Side-chain replacements in a nanobody against SecB

The starting design is a 112-residue nanobody that lays its CDR loops across a strand, a helical face and a loop of its target, the preprotein translocase subunit SecB. Nothing here has been measured: the structures and the outcomes are all computed.

Target sequence: MNVIGFNFTKIEASRSQEFKPGFTITTDIEFTDVREHALDVLKDGQAMIVSFLYRINYKDKKKDIATVYFEGDITLSVSKEEAKDITKQWKKRKLPNSFKIPFFNLILKKCTPKALIIEEDIGIPNHLPLPKIGPGQAPQEDEE

Starting nanobody: EVQLVESGGGLVQAGGSLRLSCVASGININLVPMAWYRQPPGNERDWVATIFSKDEIYADSVKGRFTVSRDNAKNTLYLQMNSLEPEDTATYYCWDDFNKIWGQGTLVTVSS

Structure prediction before any mutation:
């Protein structure tokens, strides 16, 4: 299986005017569709598309007070045997486990930088820590 | 700095159960893929299980016997190991797959 493409189809974010400290953060990735890619001319393989969504939710108790949300498509080149297995499992709304971890890593690689920027733009704390260079104390200069 | 500290290893008889813990600091484990690996004596590290989002994914060799879980309030990853076999003897490692950080490991020995 080779990933041959990745395209966002929706990027969305929102923040409640009631946003305040004390929130918890959760994430969720769901695979929403699997289909054959019609544009194919592959001799010994099959192109396929797997659609996903990725949500980052900021919650006060159980109420969502901010979200960052992505939808996208992963394009794959697989063997015809793999394509049959993928299609068979998707009838039960599953994907082969061997694909899930690589897909999670790809989705995180593509979405996380955008999420961090969007979070700053809409004024909510980043969901993952950013690197910090710190001496432990603020530098102070002596006055004469 | 991300740090992972495993505990809960020990000696257990075949057929027994053991629960491993991995306490994390510097990262919210709910937001990144977390995994368990094990290294049998004299061998390479083998993947055991991964948890991320709503998914728990297991190696075939442990499916049905091991359960990965997490407690987000304690920022702790767990591995419940049931029906242990001597082949499960290994050092078990917690793995943060986002930051590529290993814990120090905890030894599990399963005796006949």
């Amino acid at each position: 299986m080779n990933v041959i493409g990745f395209n966002f189809t929706k990027i969305e974010a929102s923040r409640s005017q009631e946003f305040k400290p004390g929130f918890t953060i959760t994430t969720d990735i769901e695979f929403t569709d699997v289909r054959e890619h019609a544009l194919d001319v592959l001799k010994d393989g099959q192109a396929m598309i797997v659609s996903f969504l990725y949500r980052i939710n900021y919650k006060d108790k159980k109420k969502d007070i901010a979200t960052v949300y992505f939808e996208g498509d992963i394009t794959l080149s697989v063997s015809k045997e793999e394509a049959k297995d993928i299609t068979k499992q998707w009838k039960k709304r599953k994907l082969p486990n061997s694909f899930k971890i690589p897909f999670f890593n790809l989705i995180l690689k593509k979405c996380t930088p955008k999420a961090l920027i969007i979070e700053e733009d809409i004024g909510i704390p980043n969901h993952l820590p950013l690197p910090k260079i710190g001496p432990g104390q603020a530098p102070q200069e002596d006055e004469e | 700095e991300v740090q992972l500290v495993e505990s809960g290893g020990g000696l257990v008889q075949a057929g027994g159960s053991l629960r491993l813990s991995c306490v994390a600091s510097g990262i919210n484990i709910n937001l990144v893929p977390m995994a368990w690996y094990r290294q049998p004596p004299g061998n390479e590290r083998d993947w055991v299980a991964t948890i991320f989002s709503k998914d728990e994914i297991y190696a075939d060799s442990v499916k049905g016997r091991f359960t990965v879980s997490r407690d987000n309030a304690k920022n702790t990853l767990y591995l419940q190991m049931n029906s242990l076999e001597p082949e499960d003897t290994a050092t078990y490692y917690c793995w943060d797959d986002f930051n590529k950080i290993w814990g120090q490991g905890t030894l599990v020995t399963v005796s006949s």

Numbering runs sequentially along each chain and follows no antibody scheme. In CDR1, Leu31 lies between the target's strand at Ile25 to Thr27 and its loop at His127 and Leu128, while Ile27 rests on target Pro129 and Pro33 on target Leu108. In CDR2, Phe52 covers target Ile29, Phe104 and Leu108, Ser53 and Lys54 engage target Asp28, and Asp55 and Ile57 reach target Lys100. Framework residues Trp47 and Thr50 lean on target Ile101. From CDR3, Asp97 hydrogen-bonds to target Asn105, and Phe98 meets target Thr112 and Leu128. Each trial is built on and compared with the best design so far, the parent.

Trial 1. The p.Ile27Tyr variant's predicted engagement with the target fades sharply. Binder Ile27 makes a compact nonpolar contact with the ring of target Pro129, and with tyrosine there the nanobody cannot be placed with confidence. A longer, hydroxyl-tipped aromatic probably fits this spot poorly. The starting design remains the parent.

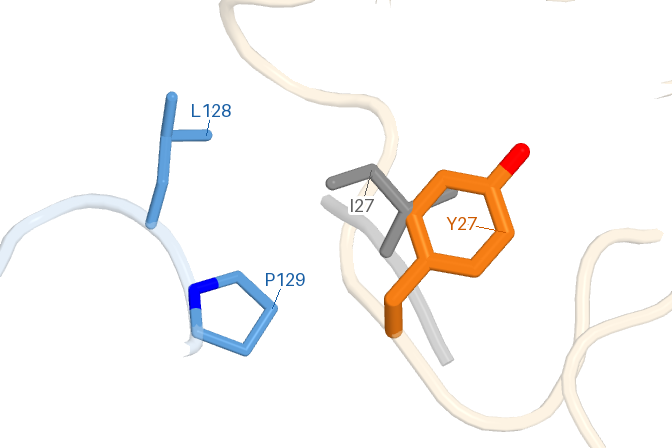
The p.Ile27Tyr variant is laid onto the parent's pose, with the old side chain gray, the new one orange, and target Leu128 and Pro129 blue. Throughout, dashed lines are the polar contacts of just the one model drawn; the text counts only contacts that most of the models share.

Trial 2. Together, p.Leu31Tyr and p.Lys54Gln are predicted to hurt binding badly. In the parent, Leu31 fills the space between the target's strand and loop, and Lys54 forms a salt bridge with target Asp28. The variant has no reliable pose. Tyrosine may crowd that space, and glutamine gives up the charge, but the two effects cannot be separated. Neither replacement is kept.

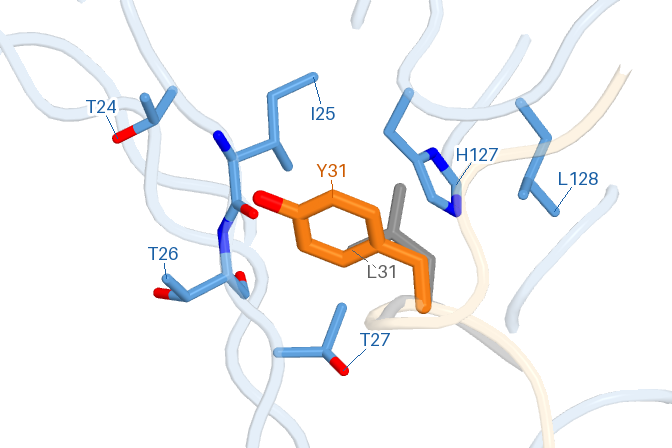
The p.Leu31Tyr replacement is overlaid on the parent's pose beside target Thr24 to Thr27, His127 and Leu128.

Trial 3. The replacement p.Trp95His yields a binder expected to grip the target more firmly than the parent does. Neither side chain at this CDR3 position keeps up any contact with the target. Elsewhere, binder Lys54 gains a hydrogen bond to the backbone of target Ile29, and binder Asp97 loses its bond to target Asn105. The smaller ring may let the loops settle differently, though the contacts do not really explain the gain. This variant becomes the parent.

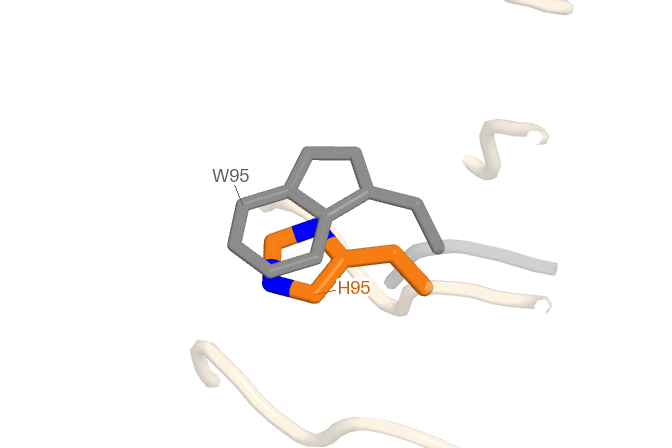
The p.Trp95His replacement is shown, with no target residue near enough to draw.

Trial 4. The p.Ile57Phe variant's modelled engagement drops steeply. Binder Ile57 lies against Asn97, Lys100 and Ile101 on the target's helical face, and phenylalanine keeps these neighbours while reaching target Phe104. Binder Lys54 also gains a salt bridge with target Glu30. However, binder Trp47 and Thr50 leave target Ile101, and binder Asn30 loses a hydrogen bond to the backbone of target Ile25. In this parent, fitting the ring seems to cost more elsewhere than it earns locally, and Ile57 stays.

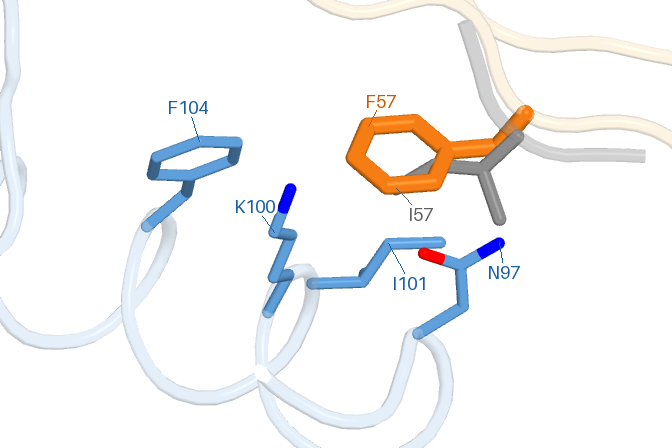
The p.Ile57Phe replacement is shown with target Asn97, Lys100, Ile101 and Phe104.

Trial 5. Pairing p.Gly26Leu with p.Val32Asp greatly hurts predicted binding. The parent's Gly26 only grazes target Pro129, as its Val32 does target Leu128, yet the variant finds no convincing placement. Such light contacts hardly account for that. CDR1 may need glycine's backbone freedom, or may accommodate a short charged side chain poorly. The parent is unchanged.

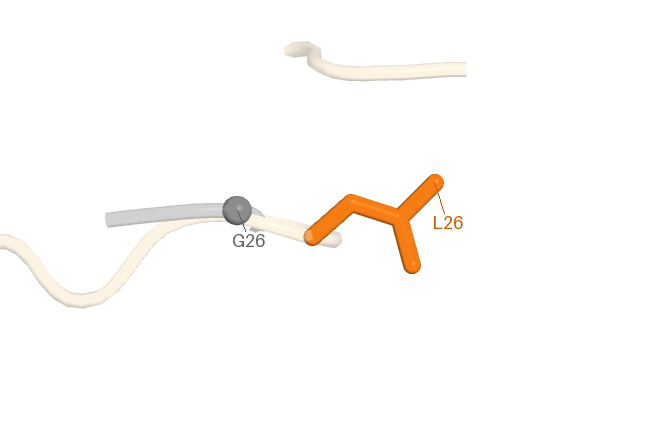
The p.Gly26Leu replacement is laid onto the parent's pose, with no target residue within drawing distance.

Trial 6. With p.Phe98Arg, the binder is predicted to hold the target far less firmly than the parent does. Its Phe98 sits against target Leu108, Thr112 and Leu128, a largely nonpolar patch where helix meets loop. Arginine leaves the pose uncertain, plausibly because it brings a charge to a surface that offers little in exchange for lost water. Phe98 is retained.

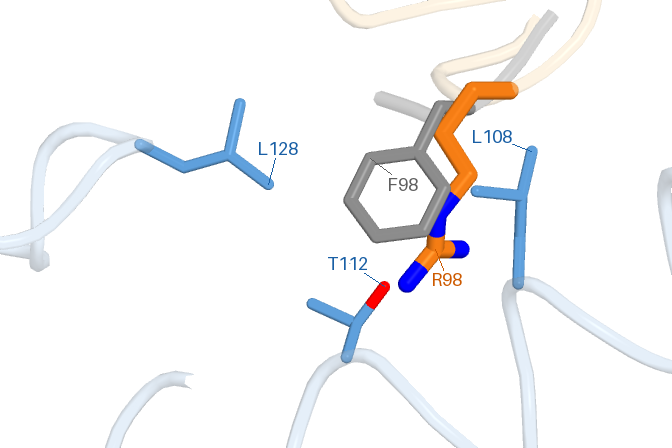
The p.Phe98Arg replacement is shown with target Leu108, Thr112 and Leu128.

Trial 7. With p.Leu31Ala and p.Val32Glu, computed engagement intensifies. Binder Ala31 gives up leucine's contacts with target Thr26 and Leu128, but still touches Ile25 and His127, and its backbone hydrogen-bonds to target Thr27. Binder Glu32 lies against target Leu128, which valine only brushed, perhaps using its methylene groups. Binder Val2, Asn28 and Asn30 now meet target Pro129, Ile25 and Thr26 respectively. Asn30 loses its bond to the target Ile25 backbone, and binder Trp47 and Thr50 come off target Ile101. CDR1 appears to reseat along the strand, though neither replacement can be credited alone. Both are carried forward.

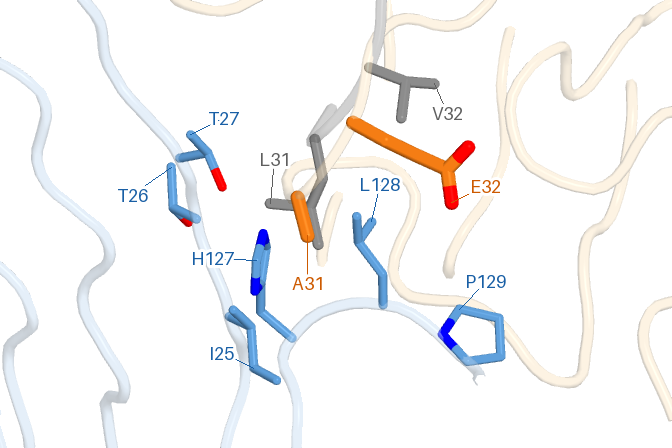
The p.Leu31Ala and p.Val32Glu replacements are shown with target Ile25 to Thr27 and His127 to Pro129.

Trial 8. The p.Lys100Glu change is about neutral for predicted binding. This is the binder's own Lys100, in CDR3, and neither it nor the glutamate has a lasting contact with the target. Reversing a charge presumably matters little when it has no partner across the interface. The parent keeps its lysine.

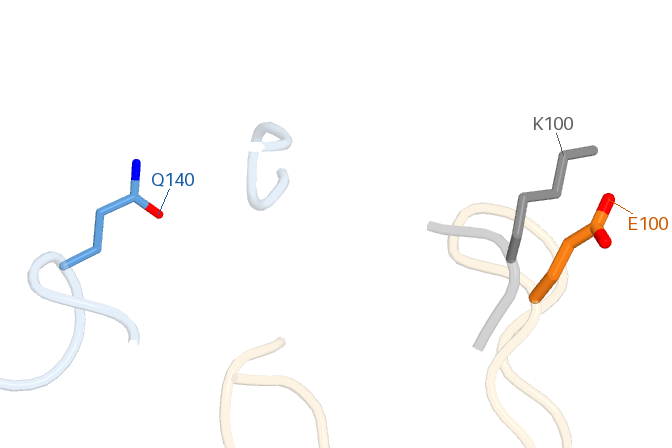
The binder's p.Lys100Glu replacement is shown with target Gln140.

Trial 9. Combining p.Ile27Val and p.Pro33Arg yields a binder with a much weaker predicted grip than the parent's. The old residues rest on target Pro129 and Leu108 respectively. The variant docks differently, with Val27 skimming target Lys59 and Arg33 only glancing off target Glu30, Phe31, Thr32 and Leu53. A long cation in place of a small rigid ring could disrupt the nonpolar seat, although shortening residue 27 may contribute too. Both are dropped.

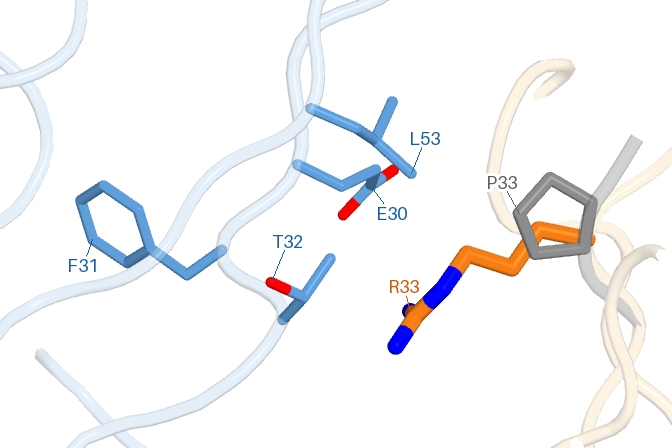
The p.Pro33Arg replacement is shown with the binders superposed, beside target Glu30, Phe31, Thr32 and Leu53.

Trial 10. For the p.Ala31His and p.Pro33Tyr variant, engagement is expected to fade severely. The parent's Ala31 tucks against target Ile25 and His127, and its Pro33 against target Leu108. With aromatic rings at both positions, no dependable pose emerges. Crowding is a reasonable inference, but either ring could be responsible. The parent stands.

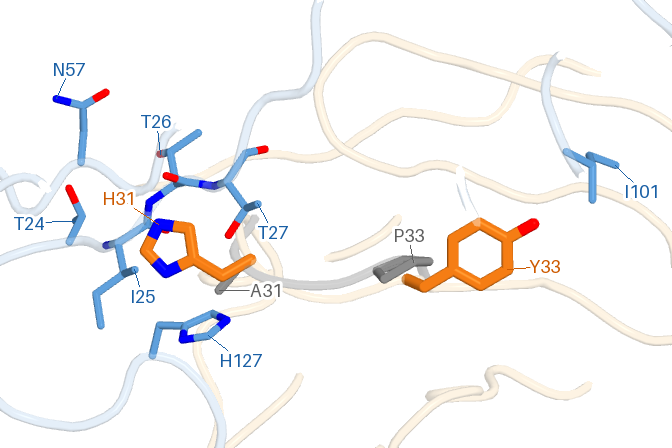
The p.Ala31His and p.Pro33Tyr replacements are laid onto the parent's pose, with target Thr24 to Thr27, Asn57, Ile101 and His127.

Trial 11. Making p.Ile57Phe and p.Lys100Glu together helps predicted binding. In this parent Ile57 touches only target Ile101, whereas Phe57 spreads over target Lys100, Ile101 and Phe104. Binder Glu100 has no stable contact and is neutral alone in trial 8, which points to the ring, although a joint effect remains possible. The contrast with trial 4 suggests that context matters: the Trp47, Thr50 and Asn30 contacts that the binder loses there are already gone after trial 7, so the ring may now add surface without that cost. Both replacements enter the parent.

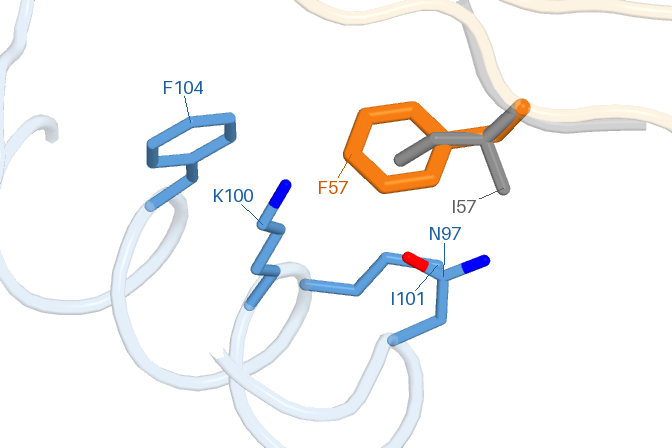
The p.Ile57Phe replacement is drawn alongside target Asn97, Lys100, Ile101 and Phe104.

Trial 12. The p.Gly26Ala and p.Ser53Ala pair gives a binder modelled to grip far less firmly than the parent. Binder residue 26 brushes target Pro129 either way. Binder Ser53 hydrogen-bonds to target Asp28 and the backbone of Ile29, while alanine keeps only a nonpolar touch on Asp28. The salt bridge from binder Lys54 to that aspartate goes too. The missing hydroxyl is the more visible explanation, but an effect of replacing glycine cannot be excluded. Neither replacement is adopted.

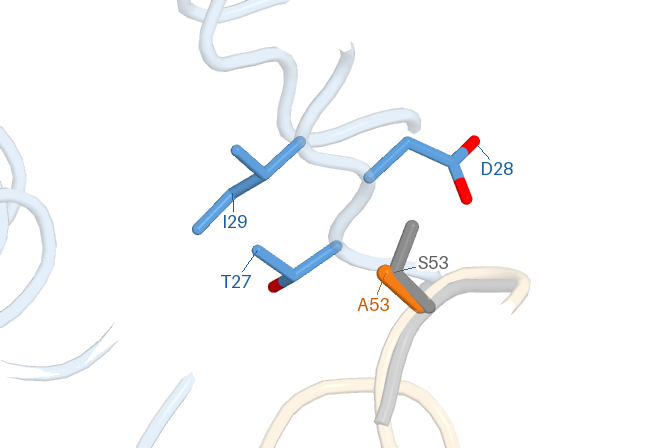
The p.Ser53Ala replacement is shown with target Thr27, Asp28 and Ile29.

Trial 13. The p.Asn99Trp variant's predicted engagement remains roughly steady. Binder Asn99 scarcely reaches target Pro129, while tryptophan lies against it and hydrogen-bonds to its backbone. Binder Asn28 also gains a bond to the backbone of target His127, and binder Phe98 picks up target Thr112. The added contacts bring no clear benefit, for reasons the structure does not reveal, and Asn99 stays.

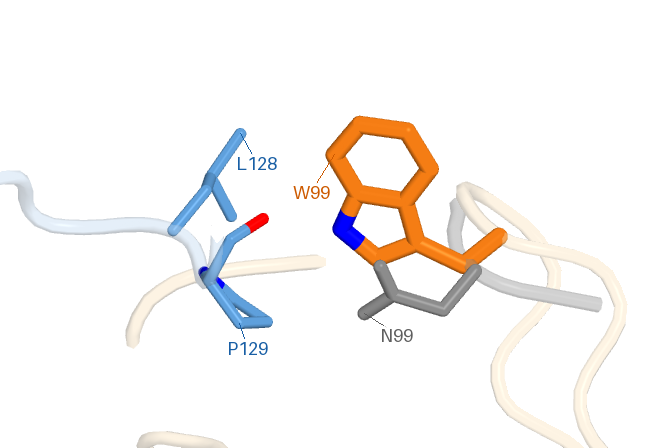
The p.Asn99Trp replacement is shown with target Leu128 and Pro129.

Trial 14. The combined p.Asn30Gly and p.Ala31Leu change does great harm to computed binding. Binder Asn30 rests on target Thr26 and pairs backbone to backbone with target Thr27, which also bonds to the backbone of binder Ala31. The variant cannot be docked with any certainty. Leucine fits at 31 in the starting design, so it is not excluded outright. It may fit less well beside Glu32, or glycine may loosen the segment that pairs with the strand. The parent is kept.

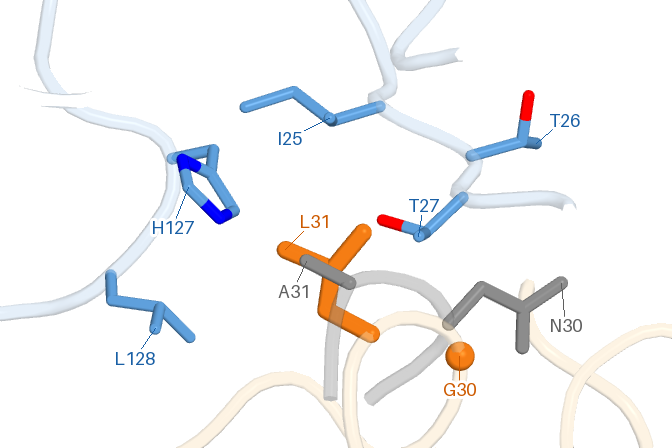
The p.Asn30Gly and p.Ala31Leu replacements are shown with target Ile25 to Thr27, His127 and Leu128.

Trial 15. The replacement p.Phe52Ile yields a binder whose expected hold is far looser than the parent's. Binder Phe52 spans Thr27 and Ile29 on the target's strand and Phe104 and Leu108 on its helix. Isoleucine gives no trustworthy pose. Since it too is hydrophobic, the site seems to need the reach and flat face of the ring. Phe52 remains.

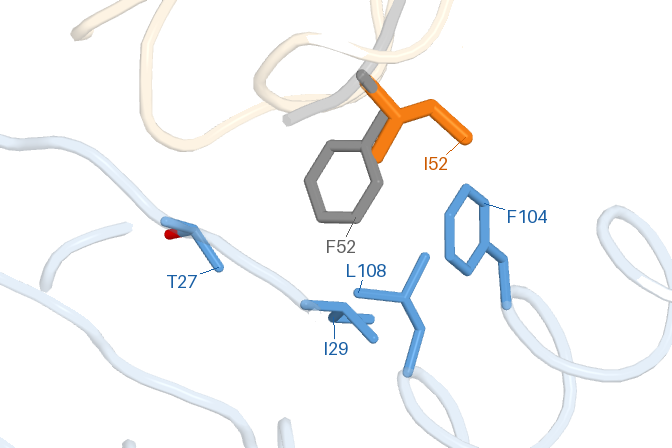
The p.Phe52Ile variant is laid onto the parent's pose, with target Thr27, Ile29, Phe104 and Leu108.

Trial 16. With p.Asn30Tyr and p.Phe57Leu, predicted engagement fades. Binder Tyr30 preserves both the contact with target Thr26 and the backbone pairing with target Thr27. Binder Leu57 keeps target Ile101 but no longer reaches target Lys100 or Phe104, and framework Asn72 loses a hydrogen bond to target Thr26. Reduced coverage of the helix and disturbance beside the strand could both contribute. Neither replacement is taken up.

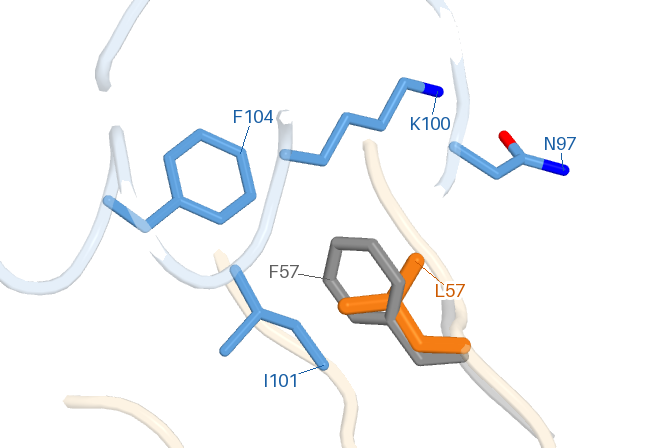
The p.Phe57Leu replacement is shown with target Asn97, Lys100, Ile101 and Phe104.

The best design is the one from trial 11, carrying p.Leu31Ala, p.Val32Glu, p.Ile57Phe, p.Trp95His and p.Lys100Glu. It is predicted to bind far better than the start, with moderate confidence in the modelled interface.

Final nanobody: EVQLVESGGGLVQAGGSLRLSCVASGININAEPMAWYRQPPGNERDWVATIFSKDEFYADSVKGRFTVSRDNAKNTLYLQMNSLEPEDTATYYCHDDFNEIWGQGTLVTVSS

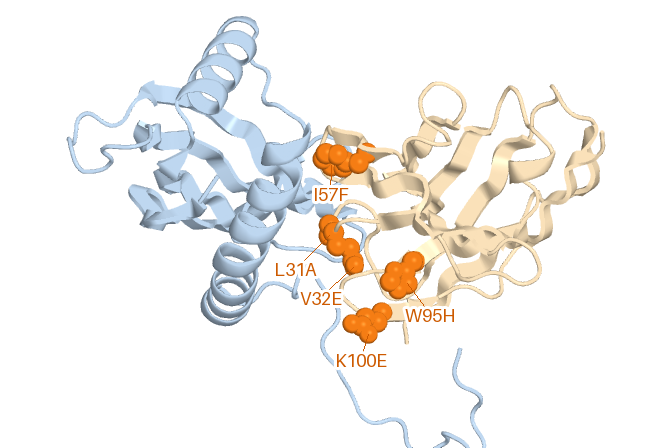
The final complex is shown with the target pale blue, the binder pale orange, and side chains that differ from the start as orange spheres.

Against this face of SecB, the predictions favor a CDR1 that lies close along the strand, with the backbone of binder residues 30 and 31 bonded to target Thr27. A small Ala31 paired with Glu32 suits that arrangement, flanked by the compact, nonpolar Ile27 and Pro33. They favor aromatic rings on the hydrophobic surfaces: binder Phe52 between strand and helix, Phe98 on target Leu128 and, in the context of Ala31 and Glu32, Phe57 over target Lys100, Ile101 and Phe104. The favored polar pattern is a hydroxyl at binder position 53 for target Asp28 and the Ile29 backbone, a cation at 54 for target Asp28 and Glu30, and an anion at 55 for target Lys100, although position 55 is never varied. Away from direct contact, they prefer histidine to tryptophan at binder position 95.

The predictions argue against tyrosine at binder position 27, isoleucine at 52 and arginine at 98. Less certainly, because the evidence comes from paired replacements, they also disfavor aromatic rings at 31, large side chains at 33 and the loss of Gly26. Extra bulk at 99 or charge reversal at 100 is expected to do little alone.